Sequence changes in a minibinder against a DUF1667 domain-containing protein

The target was the DUF1667 domain-containing protein of Thomasclavelia ramosa.

Target sequence: MNDMEVIKLTCINCPLGCALEVRYIDEEYVVTGNRCIRGKKYALAEISNPTRILTTTIRVKNSPYMLSVKSNGGIAKDKIFECIQILKEIEVQAPISMNEIIVANILDSGIDIVATKSIGGDELYG

Starting binder sequence: SEEIVFAPPEPAEEVEPGNENIERFVRRQLRANGLSPDATVTVTRVSENEYHVEVRIPRGIFDVFIELEDGRVVFFVVFYDPRPR

The predicted pose of the binder on its target:
């Protein structure tokens, strides 16, 4: 099947933010709109292995505060919702230090979920 | 260069269900993060208690997922492209 669908992306590798288009023509992916070779490489990587940074909050035991966390690398896009389901069920206990690993190697991804702030033991219900 | 930050909200904030109320909440969070002036915010209710909010700003698009329980935000997650802007 000749799929002529156009995939549109914005290049993030240069300050110009080139509008990129990717087409599948004659058994090849063809990238247009790039002003440098890095735009082409970016577009090809995005269609083959899209990744995303996840940021969210985690419940803290006996606290009105929630812990801000993020992934310390790009998680495969098709795994992100599974990650969300795991994170919804986690409850941590203060104290927590910035950059502390909350979930190591989530879903065998090689990516950790880490704290982006500290919560001290004195920030619990009194 | 400045990293764009869209941090989740602190304690479960009260938000009435409905796209207009969710948009108002998200715009408030954008302002709190210094992101607000020219954001385009599109809210889709994906289930009774769940919303997907697309936020378009210069140099980026954020996909925000929000879950409510009894009029309170119980889950708030942001996805963004990890590559530089």
């Amino acid at each position: 099947m000749n799929d002529m669908e156009v995939i549109k992306l914005t290049c993030i590798n240069c300050p110009l933010g080139c509008a990129l288009e990717v087409r599948y023509i004659d058994e090849e992916y063809v990238v247009t709109g790039n002003r440098c070779i890095r735009g082409k490489k970016y577009a090809l990587a995005e269609i083959s292995n899209p990744t995303r940074i996840l940021t969210t909050t985690i419940r803290v035991k006996n606290s009105p505060y929630m812990l801000s966390v993020k992934s310390n690398g790009g998680i495969a896009k098709d795994k992100i919702f599974e990650c969300i389901q795991i994170l919804k069920e986690i409850e941590v206990q203060a104290p927590i230090s910035m950059n502390e690993i909350i979930v190591a190697n989530i879903l065998d991804s090689g990516i950790d979920i880490v704290a982006t702030k500290s919560i001290g033991g004195d920030e619990l219900y009194g | 260069s400045e990293e764009i930050v869209f941090a989740p909200p602190e304690p479960a904030e009260e938000v009435e269900p409905g796209n207009e109320n969710i948009e108002r909440f998200v715009r408030r969070q954008l302002r709190a993060n210094g992101l607000s002036p020219d954001a385009t915010v599109t809210v889709t209710r994906v289930s009774e208690n769940e919303y997907h909010v697309e936020v378009r700003i210069p140099r980026g698009i954020f996909d925000v997922f929000i879950e409510l329980e009894d009029g309170r935000v119980v889950f708030f997650v942001v996805f963004y492209d990890p590559r530089p802007r």

All structures and effects on binding described here were computed by a predictive model, not measured in experiments.

1. The first change, V77D, replaced a valine on the binder's fourth strand that rested against target L54, T56 and I84. Predicted binding was far weaker than for the starting binder, which remained the working design. No reliable pose emerged, probably because a charge was costly to bury among these largely nonpolar neighbours.

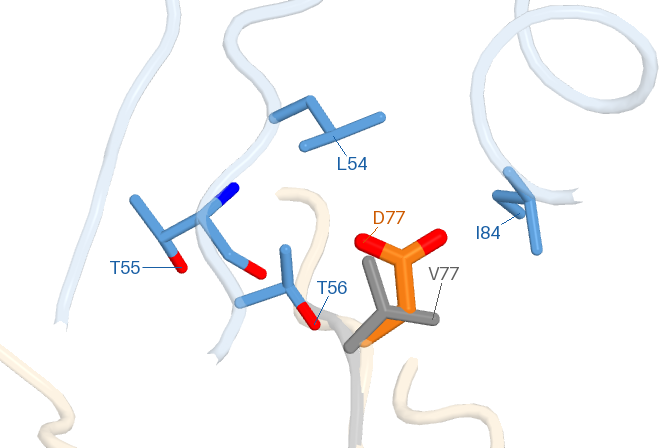
V77D laid onto the earlier pose, with the old side chain in gray, the new in orange, and target L54, T55, T56 and I84 in blue. Here and below, any dashes link polar atoms that lie close in one sampled model; the description keeps to bonds found in a majority of the models.

2. E10Y+R83K altered two binder loops: E10 formed a salt bridge with target K117, while R83 paired with target E46 and touched I12 and Y42. The design underperformed in silico and could not be placed with confidence. Disturbing either charge pair might have been responsible.

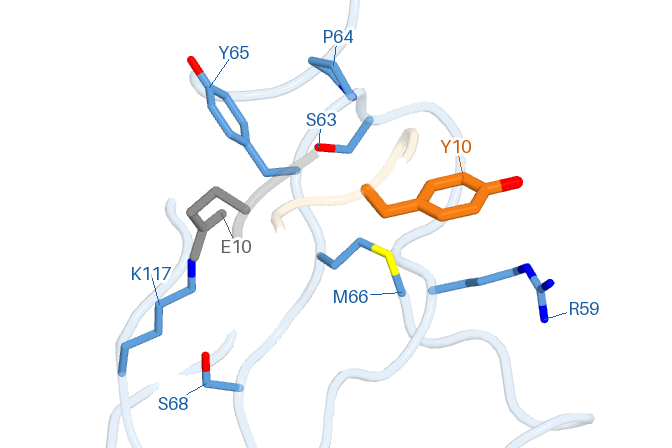
E10Y laid onto the earlier pose, near target Y65, M66 and K117.

3. V77E put glutamate in place of the valine lying against target L54, T56 and I84. This was predicted to weaken binding greatly, and the pose was uncertain. The extra reach over aspartate apparently did not make a carboxylate acceptable here.

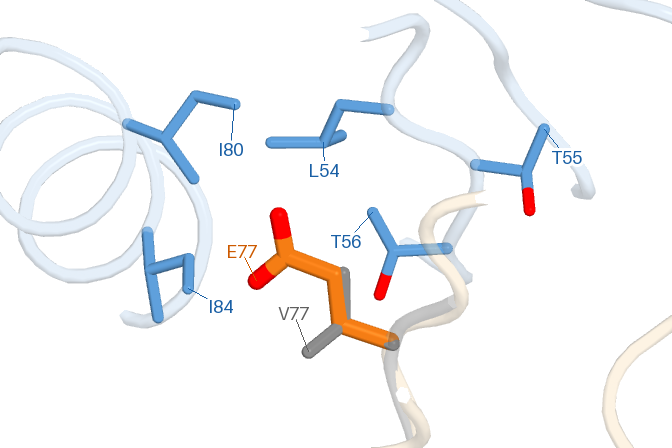
V77E laid onto the earlier pose, among target L54, T56, I80 and I84.

4. P8S+P9F+E10L rewrote a binder loop in which P8 lay on target T56 and T57, P9 grazed T57, and E10 paired with K117. The result was inferior by the score, with no dependable pose. Losing the prolines may have loosened the loop, but that could not be separated from losing the charge.

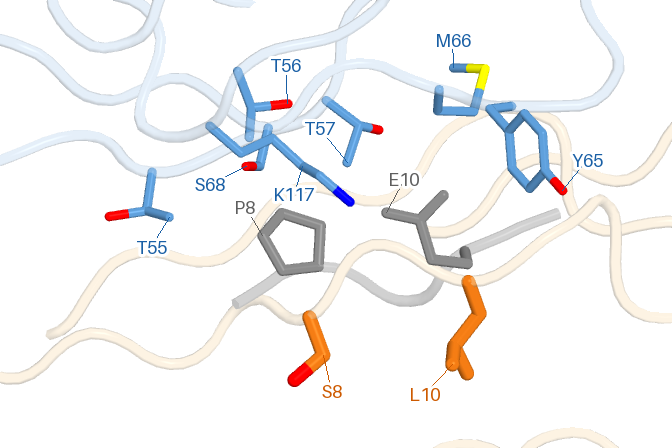
P8S and E10L beside target T56, T57, M66 and K117.

5. D81H removed a fourth-strand acid that sat close to the similarly charged target E46. Predicted binding was weaker, and the binder's placement became unclear. The earlier contacts did not explain this, since relieving a repulsion would ordinarily help.

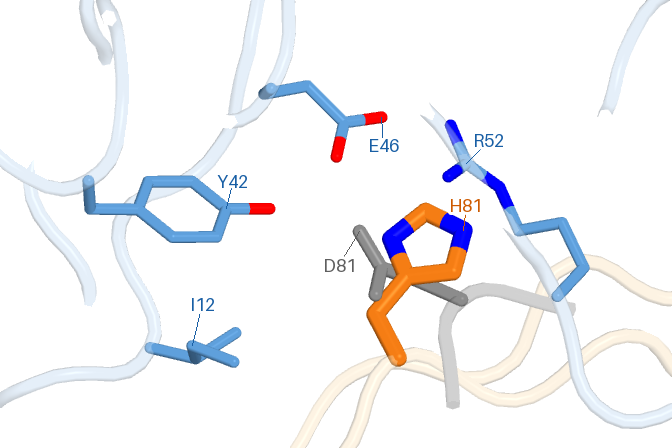
D81H with target I12, Y42, E46 and R52.

6. Y80K replaced a fourth-strand tyrosine that leaned on target I53 and shared a backbone hydrogen bond with it. Predicted binding was about the same, and the change was not kept. K80 only brushed target R52, while binder P82 gained contact with target I12, so the ring seemed dispensable.

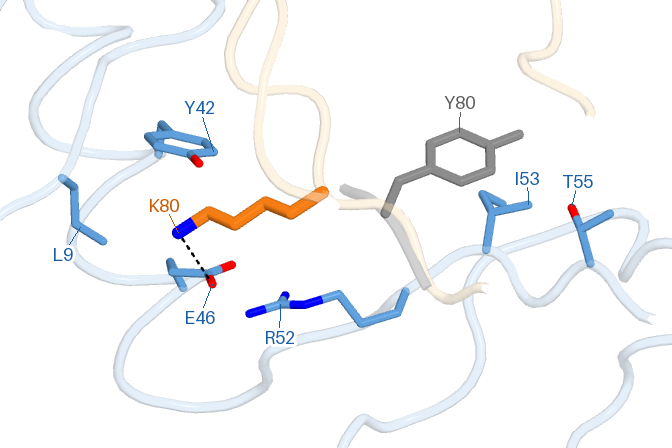
Y80K with target R52, I53 and T55.

7. E10L+F75E changed both the loop partner of target K117 and a fourth-strand phenylalanine resting on target I84 and K88. The pair was predicted to weaken binding and yielded no trustworthy pose. An acid beside target I84 was a plausible cause, although neither change was isolated.

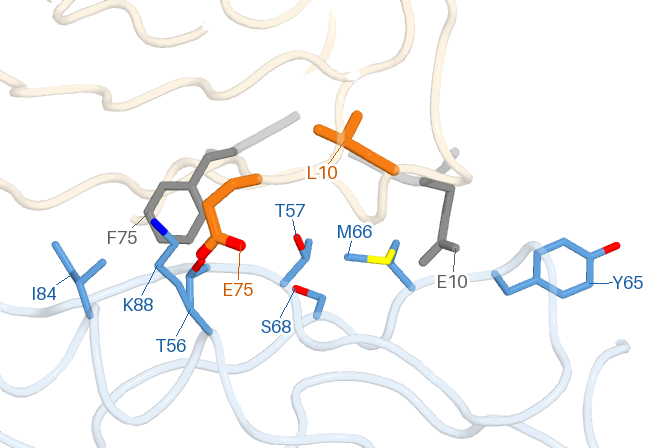
F75E and E10L with target M66, I84 and K88.

8. F75L exchanged the ring against target I84 and K88 for a branched aliphatic chain. The design was level by the score and was not adopted. L75 met the same residues only lightly, suggesting that a smaller hydrophobic group sufficed.

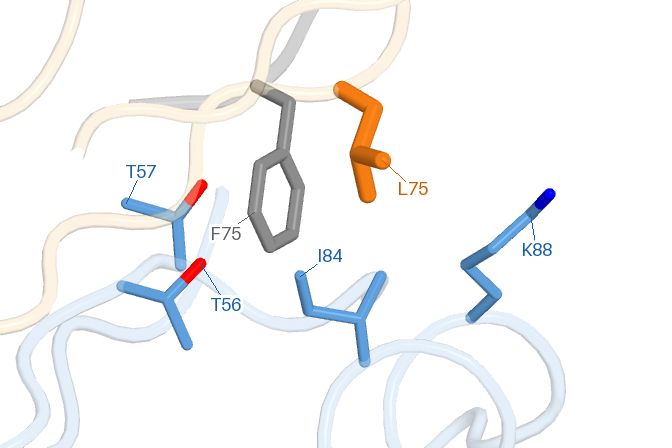
F75L beside target T56, T57, I84 and K88.

9. F75G removed altogether the side chain that met target I84 and K88. It underperformed the working design in silico, leaving no well-defined pose. Unlike leucine, glycine offered no nonpolar cover, and its flexibility may also have destabilised the strand.

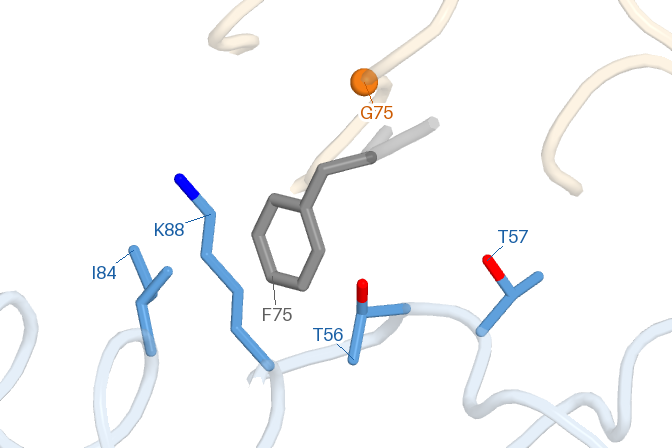
F75G beside target T56, T57, I84 and K88.

10. E67D shortened a third-strand acid that formed a salt bridge with target K88. Predicted binding was stronger, and this became the working design. D67 kept the same bridge, so the contacts gave no clear reason; a shorter chain perhaps lost less freedom on pairing.

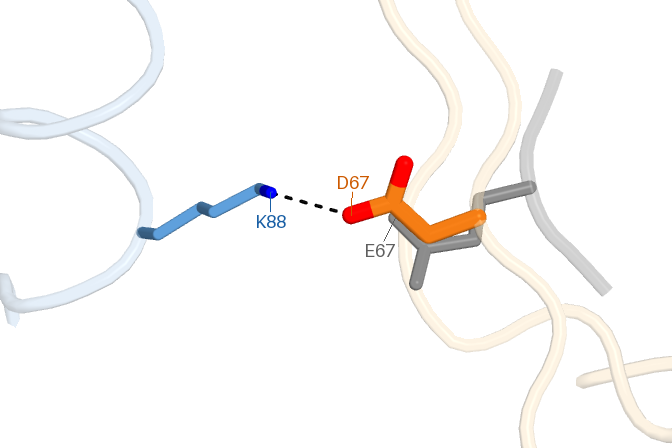
E67D with target K88.

11. E10S+P11Y changed a loop in which binder E10 now lay against target M66 and binder P11 had no lasting contact. The design outperformed its parent in silico, and both changes were carried forward. S10 made a backbone hydrogen bond with target M66, and Y11 settled on target P64 and Y65. Binder P8 also reached target T55 and S68, and binder E69 paired with target R59. Together the changes appeared to seat the loop more closely.

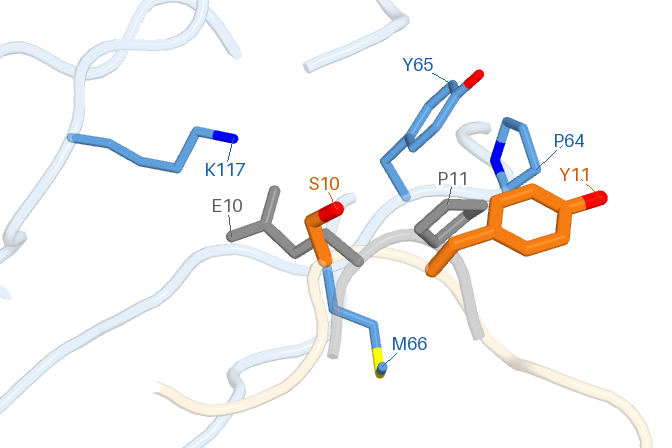
E10S and P11Y near target P64, Y65, M66 and K117, with the old binder laid onto the new pose.

12. F65A cut back a third-strand ring that touched target F81. The design was inferior by the score and was set aside. A65 made no persistent contact, and binder E50 lost its salt bridge to target K88. A methyl group was probably too short to replace the aromatic packing.

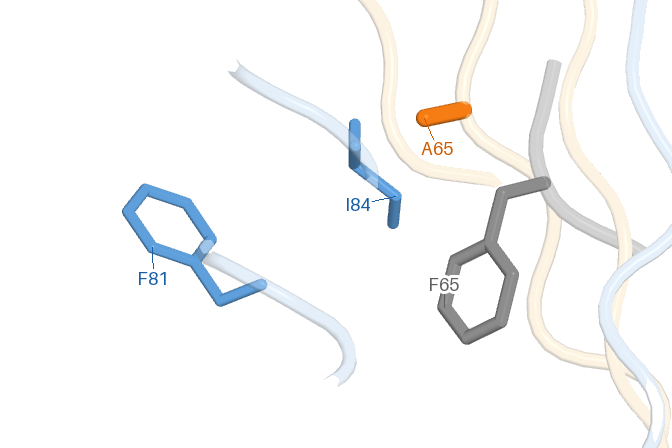
F65A with target F81 and I84.

13. V77A trimmed the valine facing target L54, T56 and I84. Predicted binding was far stronger, making this the working design. A77 retained target T56 and I84, while binder D67 gained packing against target K88 and binder F75 against target T56. Binder P8 and F76 lost their contacts with T56. A smaller, still nonpolar residue may have let the strand fit more snugly, without the burial cost of the acids.

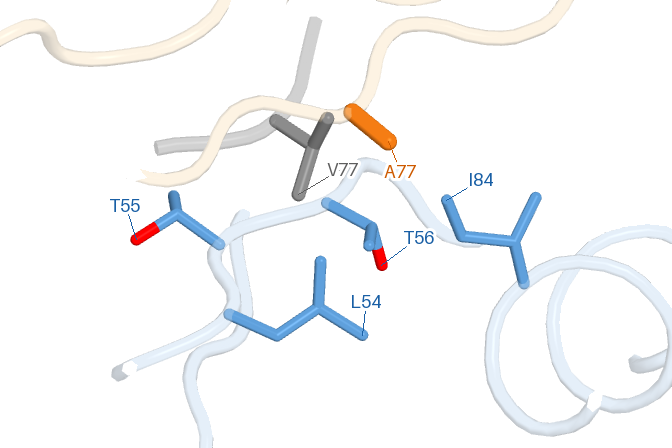
V77A among target L54, T55, T56 and I84.

14. F6L replaced a loop residue that only skimmed target T55. Predicted binding was essentially unchanged, and F6 stayed. L6 had no stable contact, and binder F79 lost its packing against target L54. Position 6 seemed peripheral.

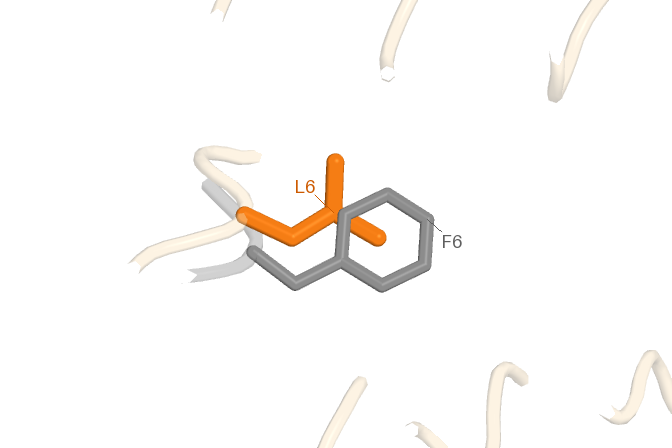
F6L, with no target residue near enough to be drawn.

15. A7E+A12M+V64I combined two loop changes with one on the third strand. Of the old residues, only A12 steadily engaged the target, through a backbone hydrogen bond with P64. The combination was superior by the score and became the working design. M12 kept that bond and added packing against target P64 and M66, E7 formed a salt bridge with target K117, and I64 made no lasting contact. Either new interaction, or an effect within the binder, could have contributed.

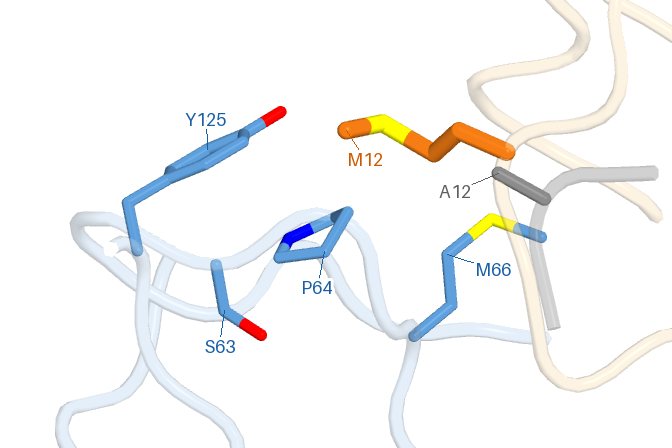
A12M with target S63, P64, M66 and Y125.

16. F65W+F76R+R85L changed the ring lying on target F81 and I84, a fourth-strand residue hydrogen-bonded to target T57, and a loop residue without steady contact. The design underperformed severely in silico and was dropped. The pose shifted, neither W65 nor L85 held the target, and the bridge from binder E50 to target K88 disappeared. R76 lay near target R59 and K88, suggesting repulsion, although the bulkier tryptophan might also have interfered.

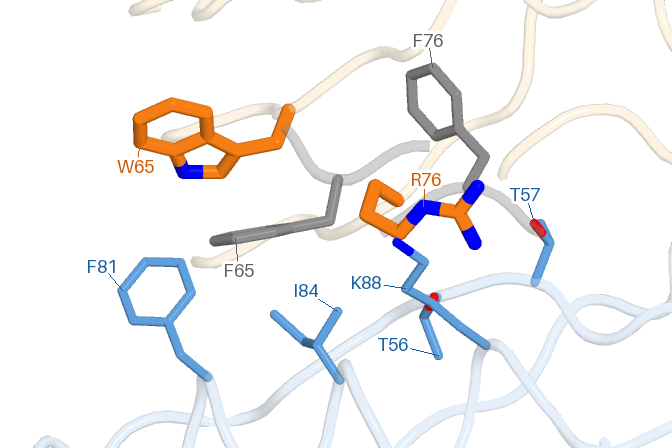
F76R and F65W with target T56, T57, F81, I84 and K88.

17. E7F replaced the loop glutamate paired with target K117. The design roughly matched the working design in silico and was not retained. F7 found no steady partner, implying that the bridge mattered little and that the gain in design 15 more likely came from its other changes.

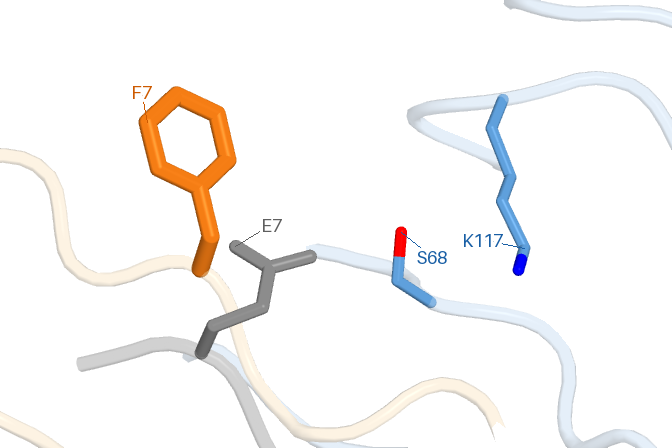
E7F with target S68 and K117.

18. Y80D replaced the tyrosine, which by now only grazed target R52. The change was predicted to weaken binding and was discarded. D80 nevertheless formed a backbone hydrogen bond with target I53, and binder F76 regained one to target T56, so the contacts did not explain the loss. Since lysine had been tolerated earlier, aspartate's negative charge or poor strand propensity may have mattered.

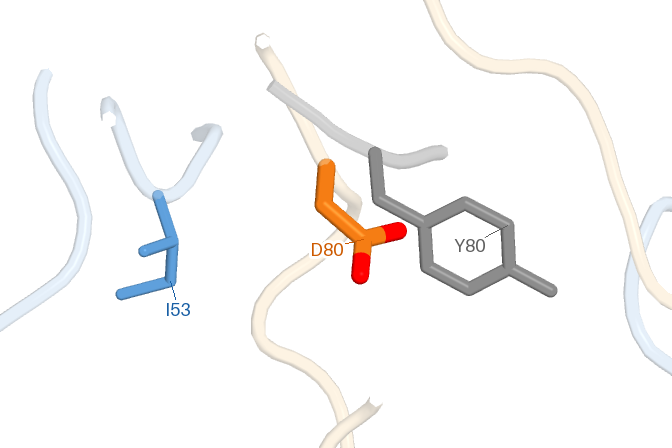
Y80D beside target I53, with the old binder laid onto the new pose.

19. P9Y+F75E+P82L altered a loop proline resting on target M66, the ring covering target T56, I84, L87 and K88, and another loop proline lightly touching target R52. Predicted binding was weaker, and none was kept. In a shifted pose, E75 touched only target K88, Y9 and L82 had no stable contacts, and binder S10 lost its bond to target M66. Reduced nonpolar cover at position 75 was a likely contributor, though not isolated.

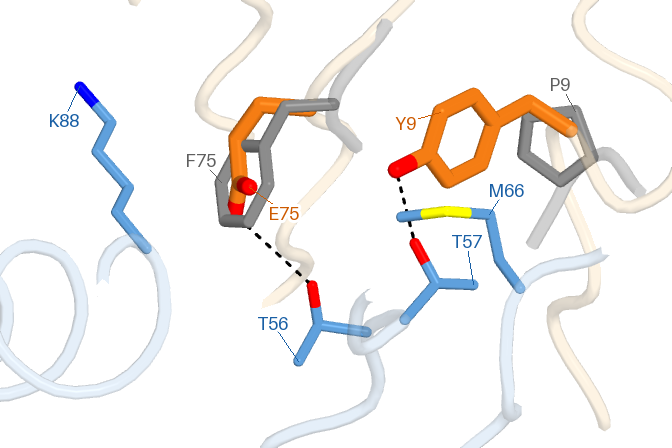
F75E and P9Y with target T56, T57, M66 and K88, the old binder laid onto the new pose.

Design 15 was the best overall, carrying A7E+E10S+P11Y+A12M+V64I+E67D+V77A. Its predicted binding was far stronger than that of the starting binder, and its interface was modelled with confidence.

Final sequence: SEEIVFEPPSYMEEVEPGNENIERFVRRQLRANGLSPDATVTVTRVSENEYHVEVRIPRGIFDIFIDLEDGRVVFFAVFYDPRPR

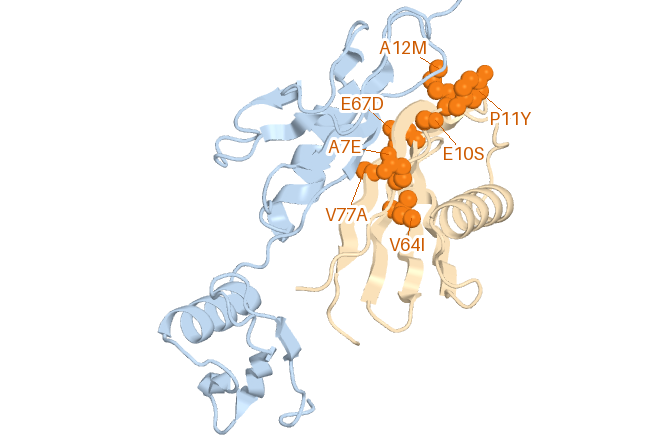
The final complex, with the target in pale blue, the binder in pale orange, and side chains that differ from the start as orange spheres.

The predictions favored a binder strand pairing its backbone with target T55 and T57, through positions 78 and 76, and presenting nonpolar side chains to the helical surface around target I84. Size mattered: alanine was preferred at binder position 77, phenylalanine or leucine served at 75, and phenylalanine suited 65, opposite target F81. They also favored a loop running along target P64 to M66, with backbone bonds from binder S10 and M12 and packing from Y11 and M12, although these residues arrived only in combinations. Aspartate was preferred to glutamate at binder position 67, facing target K88. Binder E50, E69, D81 and R83 supplied further salt bridges, with D81 pairing with target R52 and K77, whereas positions 6 and 7 tolerated substitution.

The predictions weighed most clearly against an acid at binder position 77, and also against glycine at 75, alanine at 65, aspartate at 80 and histidine at 81. Glutamate at 75, arginine at 76, tryptophan at 65 and loss of the prolines at 8 and 9 were disfavored less certainly, having been tried only alongside other changes.